Q: The target is ThiS, a thiamine biosynthesis protein from Pseudomonadota: MITLTLNGEELQLEDNTNIVQLLQKLNLENKRLAVEINQQIVSRSDFNHHILQNQDKVEIVQAIGGGCNNQKY

The starting binder is a nanobody: QVQLQESGGGLVQTGGSLRLSCKASGRTSSIQSVAWSRQAPGKQREFVASISWDGDNTYYSGSVKGRFTVSRDNAKETVYLQMNDLKPEDSAVYYCAALSTSGSGTLSRFPFYWGRGTQVTVSS

Predicted complex (target, then binder):
């Protein structure tokens, strides 16, 4: 089991989970998104090969078109 | 904003069944998926199952696959977790979380909205 931080929340996952499998677990696999791990963007072509590690800090960001707004995070 | 309320927890014998509910309210049109997680005493929160908001895609952790089924009732804006063949190791507080868009803007995180949790206890 590994523990990662996903968008600020800790979550325990099985060992040998790659980014594709993480996105599948979250039902985000086919969304327009970016994945940042430990402050580094991972290319989409690498998602299937990138194995998540214990204590990874993962940020998933969806691109949303349109204007500027006062959004809260 | 999205608000979530879990219900349906309780005490059940090994081999028994429970159905949990996660009622969503607020800006439910922004929801992309709902995930179930659980946390047993002294352990970290672990992923259990998820469903896309349109209901077409589901995913299960290896420990619950074949025993648990996640589903959605569009009319009630409710996601269910049907838990069958329950084991003592399934005992935990079960939480639902909604992954949503944060509204309009040029860049947005997927904010997580968490429920308060519902206790499931499986006796041997």
């Amino acid at each position: 089991m590994i523990t990662l931080t996903l968008n600020g929340e800790e979550l325990q996952l099985e060992d040998n989970t790659n980014i594709v499998q993480l996105l599948q677990k979250l039902n985000l696999e086919n969304k327009r998104l970016a994945v940042e791990i430990n402050q580094q963007i991972v290319s989409r072509s690498d998602f299937n090969h990138h194995i998540l590690q214990n204590q990874d800090k993962v940020e998933i960001v969806q691109a949303i078109g349109g204007g500027c707004n006062n959004q809260k995070y | 904003q999205v608000q979530l309320q879990e219900s349906g927890g309780g005490l059940v014998q090994t081999g028994g069944s429970l159905r949990l509910s996660c009622k969503a309210s607020g800006r439910t049109s922004s929801i992309q998926s709902v995930a179930w997680s659980r946390q047993a005493p002294g352990k970290q929160r672990e992923f259990v199952a998820s469903i896309s908001w349109d209901g077409d895609n589901t995913y299960y952790s290896g420990s619950v696959k074949g025993r648990f089924t996640v589903s959605r009732d569009n009319a009630k804006e409710t996601v269910y977790l049907q838990m069958n063949d329950l084991k003592p190791e399934d005992s935990a507080v079960y939480y639902c979380a909604a992954l949503s868009t944060s509204g309009s803007g040029t860049l947005s995180r997927f904010p997580f909205y968490w429920g308060r949790g519902t206790q499931v206890t499986v006796s041997s």

How does it sit on the target?

A: It has no reliably predicted placement. All structures and binding outcomes here are computed, not measured. Numbering runs sequentially along each chain, without an antibody scheme.

Q: What do S33A in CDR1 and T106R, F110L and P111T in CDR3 do?

A: This mutant ranks higher and becomes the baseline for further mutations. A defined pose appears, with binder Leu110 against target Leu28 and Ile60 and its backbone hydrogen-bonded to target Asn7. The binder's Ala33 and Arg106 only graze the target, and Thr111 makes no steady contact. No mutation can be credited alone.

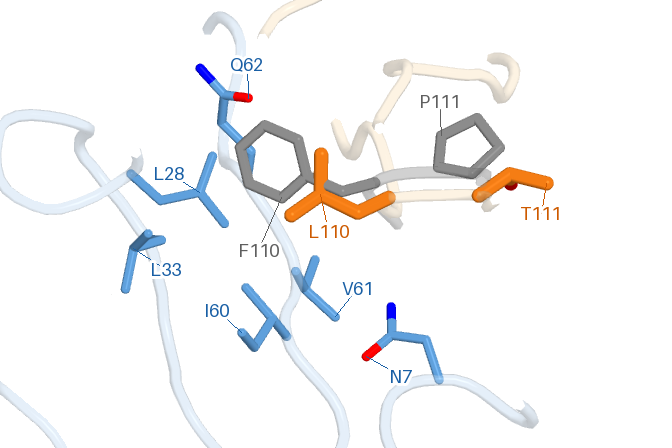
F110L and P111T near target Asn7, Leu28 and Ile60, with old side chains gray, new ones orange and target residues blue. The close-ups each come from a single predicted structure, whose polar contacts are dashed; the description keeps to bonds found in a majority of the models.

Q: What about L110F with F112L?

A: The pair ranks lower. The pose becomes uncertain, where previously binder Leu110 met target Leu28 and Ile60, and binder Phe112 met target Leu6, Asn7 and Glu9. Both positions stay hydrophobic, which suggests that shape matters too.

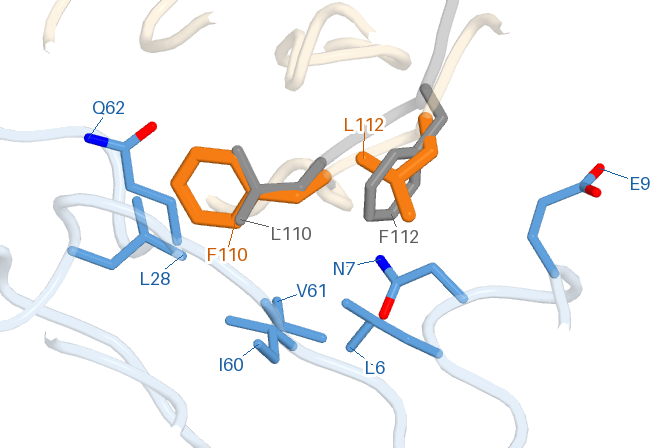
L110F and F112L near target Leu6, Glu9, Leu28 and Ile60.

Q: And S50N, I51Y, R106Q and S108M?

A: Together they are predicted to destabilize the complex greatly. In the baseline, CDR2's Ser50 hydrogen-bonds to target Asn27 and the Lys25 backbone, binder Ser108 pairs backbones with target Gln62, and the other two positions make only glancing contact. The mutant has no dependable pose, and the cause isn't isolated.

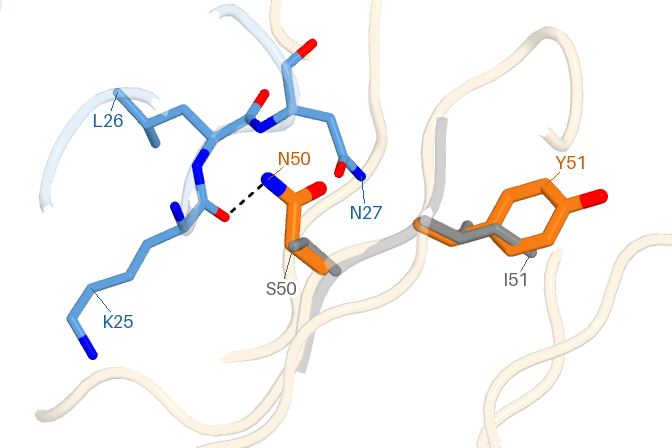
S50N and I51Y near target Lys25, Leu26 and Asn27.

Q: How does N57F in CDR2 fare?

A: It ranks lower. Binder Asn57 only brushes target Asn27, yet phenylalanine leaves the placement unresolved. A large nonpolar ring may suit this polar edge poorly.

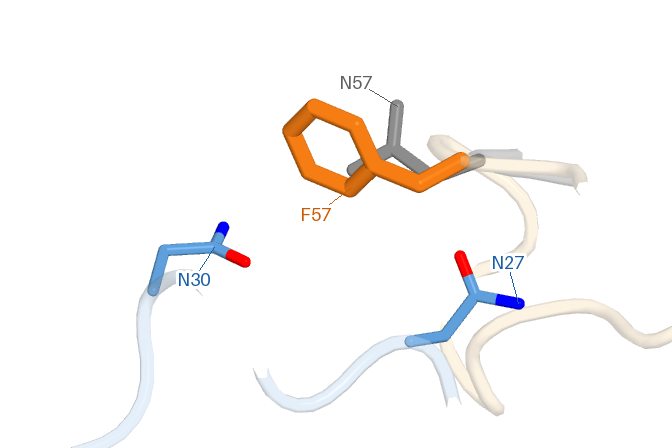
N57F near target Asn27 and Asn30.

Q: What happens with A33P, S50R, S52H and Y59I?

A: They are predicted to diminish binding sharply. Binder Ser50 had its hydrogen bonds, Ser52 lay against target Asn27, and binder Tyr59 against target Gln24 and Lys25. No clear pose survives, perhaps because larger residues crowd the serine sites, though the other mutations could contribute.

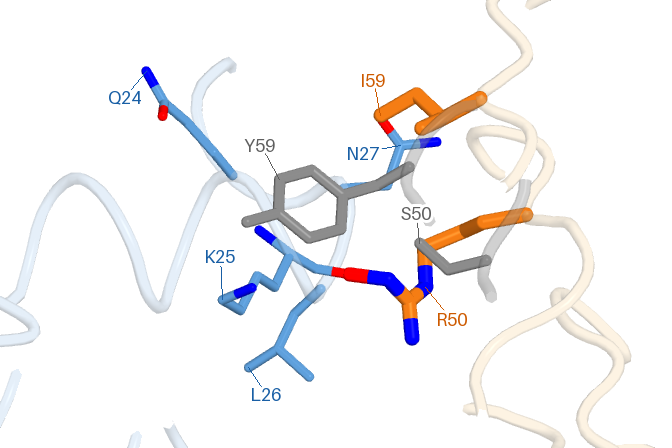
S50R and Y59I near target Gln24, Lys25 and Asn27.

Q: What does S108Q do in CDR3?

A: It ranks higher and is kept. Like serine, glutamine pairs backbones with target Gln62 and rests on Ile64. Binder Gln32 gains contact with target Lys31, but the unchanged local contacts don't explain the improvement.

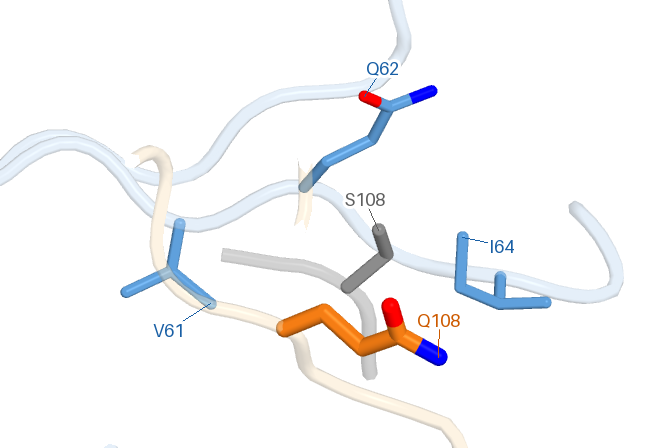
S108Q near target Val61, Gln62 and Ile64.

Q: And R109Y, next door?

A: This mutant ranks far lower. Binder Arg109 forms a salt bridge with target Glu59, whereas tyrosine lies against target Val61. Binder Gln32 also stops packing against target Lys31 and Gln62. In this setting, the new contact apparently doesn't repay the losses.

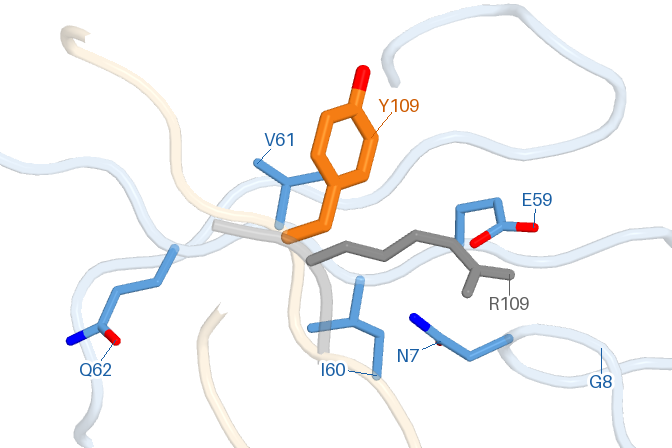
R109Y near target Glu59 and Val61.

Q: How about F112N?

A: It is predicted to destabilize the complex considerably. Binder Phe112 covers target Leu6 and Glu9, but asparagine reaches only Glu9, probably being too small and polar for the leucine. Among other shifts, binder Leu110 loses its backbone hydrogen bond to target Asn7.

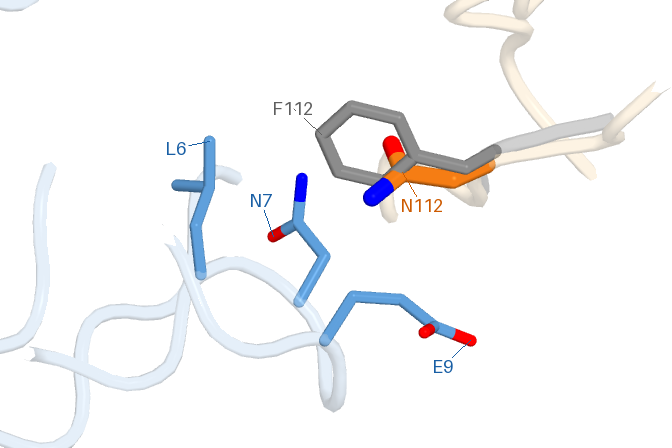
F112N near target Leu6, Asn7 and Glu9.

Q: And F112I?

A: That ranks lower. Isoleucine retains target Leu6 and Glu9, but binder Leu110 loses target Leu28, and binder Gln32 loses target Lys31. The branched side chain may seat the loop differently.

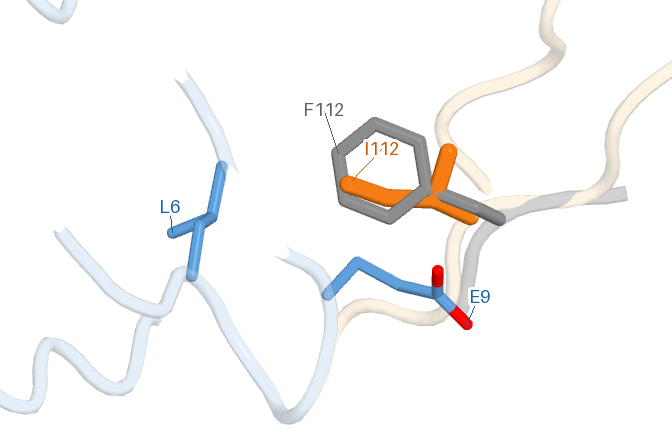
F112I near target Leu6 and Glu9.

Q: What comes of T101F in CDR3?

A: It is predicted to boost binding and joins the baseline. Threonine met only target Gln62, while phenylalanine spans Ile60, Val61 and Gln62, plausibly burying more of this largely hydrophobic strand. Elsewhere, binder Gln32 lets go of target Gln62, and framework Gln44 moves its hydrogen bond from target Gln12 to Thr3.

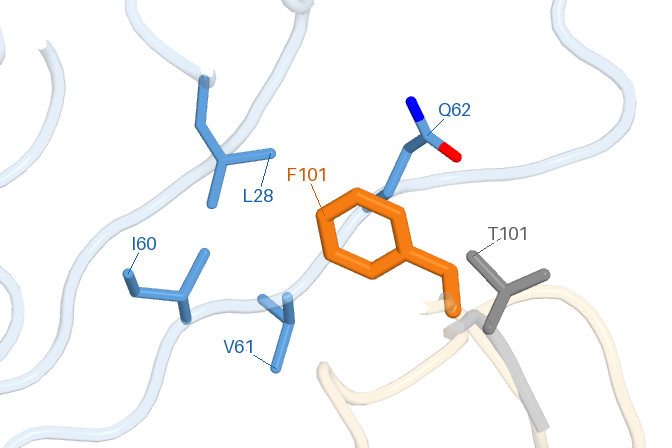
T101F near target Ile60, Val61 and Gln62.

Q: What about F112L alone?

A: It ranks lower. Leucine keeps target Glu9 but loses Leu6, suggesting that it cannot match the ring's reach.

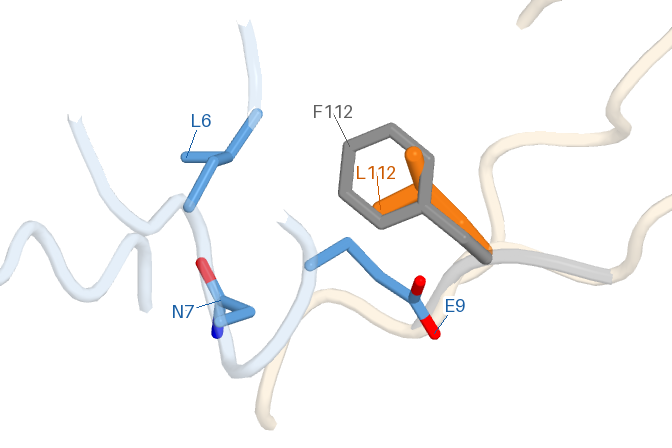
F112L near target Leu6 and Glu9.

Q: And S50K?

A: Lysine is predicted to diminish binding greatly. Binder Ser50 hydrogen-bonded to target Asn27 and the Lys25 backbone, and this mutation alone leaves the pose in doubt. A long, charged chain probably cannot fit where the small hydroxyl does.

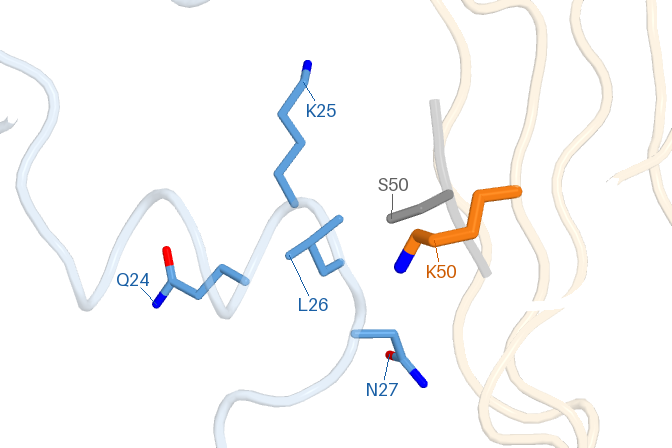
S50K near target Lys25, Leu26 and Asn27.

Q: What does R109Y do on the current baseline?

A: Here it ranks higher and is carried forward. Tyrosine again gives up the salt bridge to target Glu59, while keeping a Val61 contact that arginine now also makes. Those contacts don't explain the reversal. The two baselines differ only by T101F, so binder Phe101 may seat the loop in a way that suits tyrosine.

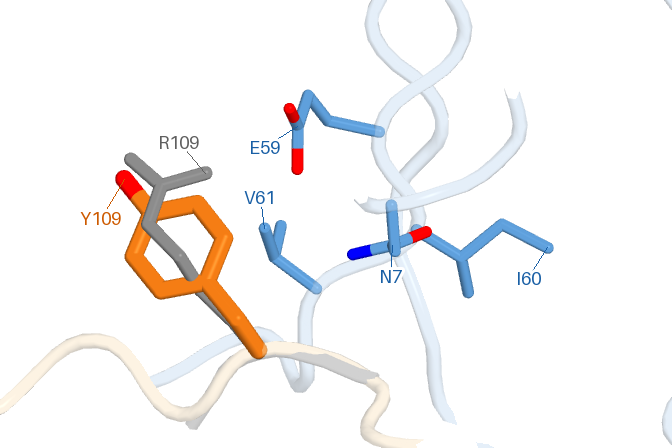
R109Y near target Glu59, Ile60 and Val61.

Q: How do S52R and L110Y fare together?

A: They rank far lower. Binder Ser52 sat against target Asn27, and binder Leu110 nestled among target Leu6, Asn7, Leu28 and Ile60. The mutant cannot be placed reliably, and either enlargement could be causing crowding.

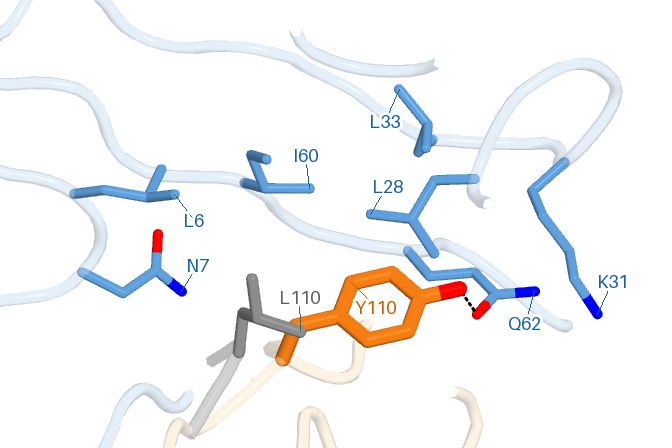
L110Y near target Leu6, Asn7, Leu28 and Ile60.

Q: What about F112Y?

A: It is predicted to destabilize the complex. Tyrosine holds target Glu9 but loses Leu6, so even an added hydroxyl seems to shift the ring.

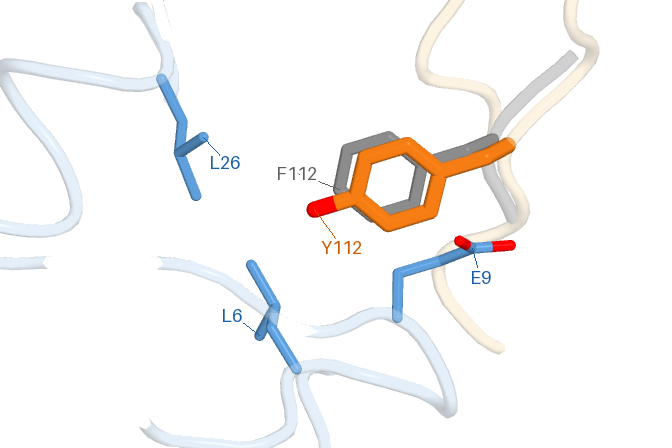
F112Y near target Leu6, Glu9 and Leu26.

Q: And N57G with L99Y?

A: The pair is predicted to stabilize the complex, and both are kept. CDR3's Leu99 touched target Leu26; tyrosine retains that contact, hydrogen-bonds to the Leu26 backbone and reaches Leu28. Binder Tyr109 gains contact with target Glu59, while binder Gly57 skims target Asn27 as asparagine did. The contacts point toward L99Y, but its effect isn't isolated.

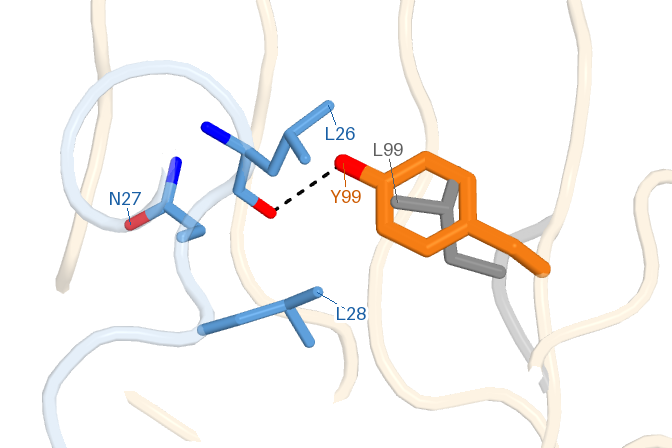
L99Y near target Leu26, Asn27 and Leu28.

Q: What does R106K change?

A: It ranks about level, so the binder keeps Arg106. Both residues pair backbones with target Ile64, which presumably depends little on the side chain.

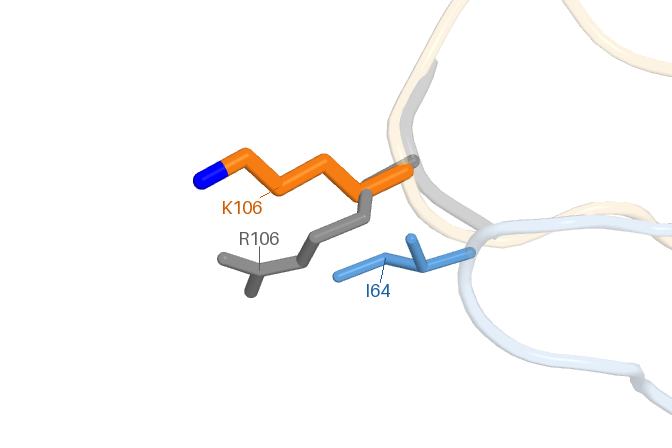
R106K near target Ile64.

Q: How about S52N with F101L?

A: This mutant ranks far lower. Binder Asn52 and the Gly57 backbone gain hydrogen bonds to target Asn27, but binder Leu101 meets target Leu33 and Gln62, giving up Ile60 and Val61. Lost strand coverage may outweigh the new bonds, though either mutation could be responsible.

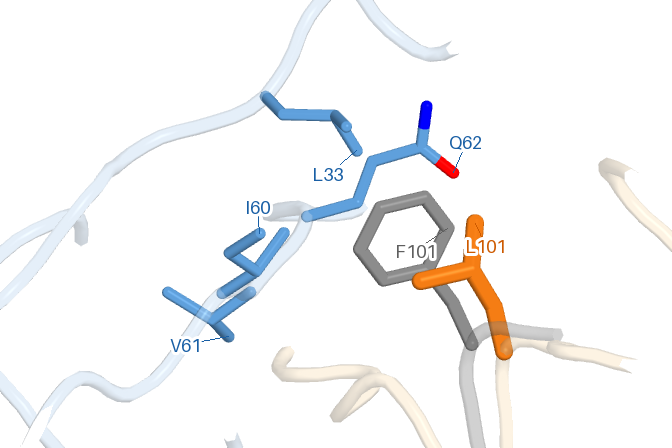
F101L near target Leu33, Ile60, Val61 and Gln62.

Q: Which design ranks highest overall?

A: The one carrying S33A, N57G, L99Y, T101F, T106R, S108Q, R109Y, F110L and P111T, which ranks far higher than the start and has a confidently predicted interface: QVQLQESGGGLVQTGGSLRLSCKASGRTSSIQAVAWSRQAPGKQREFVASISWDGDGTYYSGSVKGRFTVSRDNAKETVYLQMNDLKPEDSAVYYCAAYSFSGSGRLQYLTFYWGRGTQVTVSS

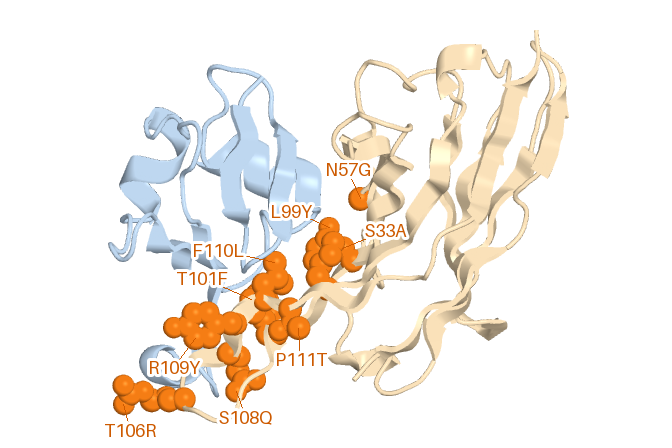
The final complex, with the target pale blue, the binder pale orange and side chains that differ from the start as orange spheres.

Q: What does this target want from a binder?

A: The predictions favor a CDR3 that runs along target Ile60 to Ile64, pairing backbones through binder positions 106, 108 and 110. Glutamine is preferred to serine at 108, and 106 accepts arginine or lysine.

They also favor closely fitted side chains: binder Leu110 between target Leu28 and Ile60, binder Phe101 across that strand, and binder Phe112 over target Leu6 and Glu9. Binder Tyr99 offers a ring and hydroxyl to target Leu26, while binder Tyr109 helps only in the baseline containing Phe101.

In CDR2, the small, polar Ser50 and Ser52 meet target Asn27. Binder Tyr59 and Phe47 flank target Lys25, and framework Gln44 and Trp114 hydrogen-bond to target Gln12 and Glu9, respectively.

The predictions disfavor lysine at binder position 50, phenylalanine at 57 and every replacement tried for Phe112. Aromatics at 110 and larger residues at 52 also look unfavorable, though that evidence comes only from combined mutations.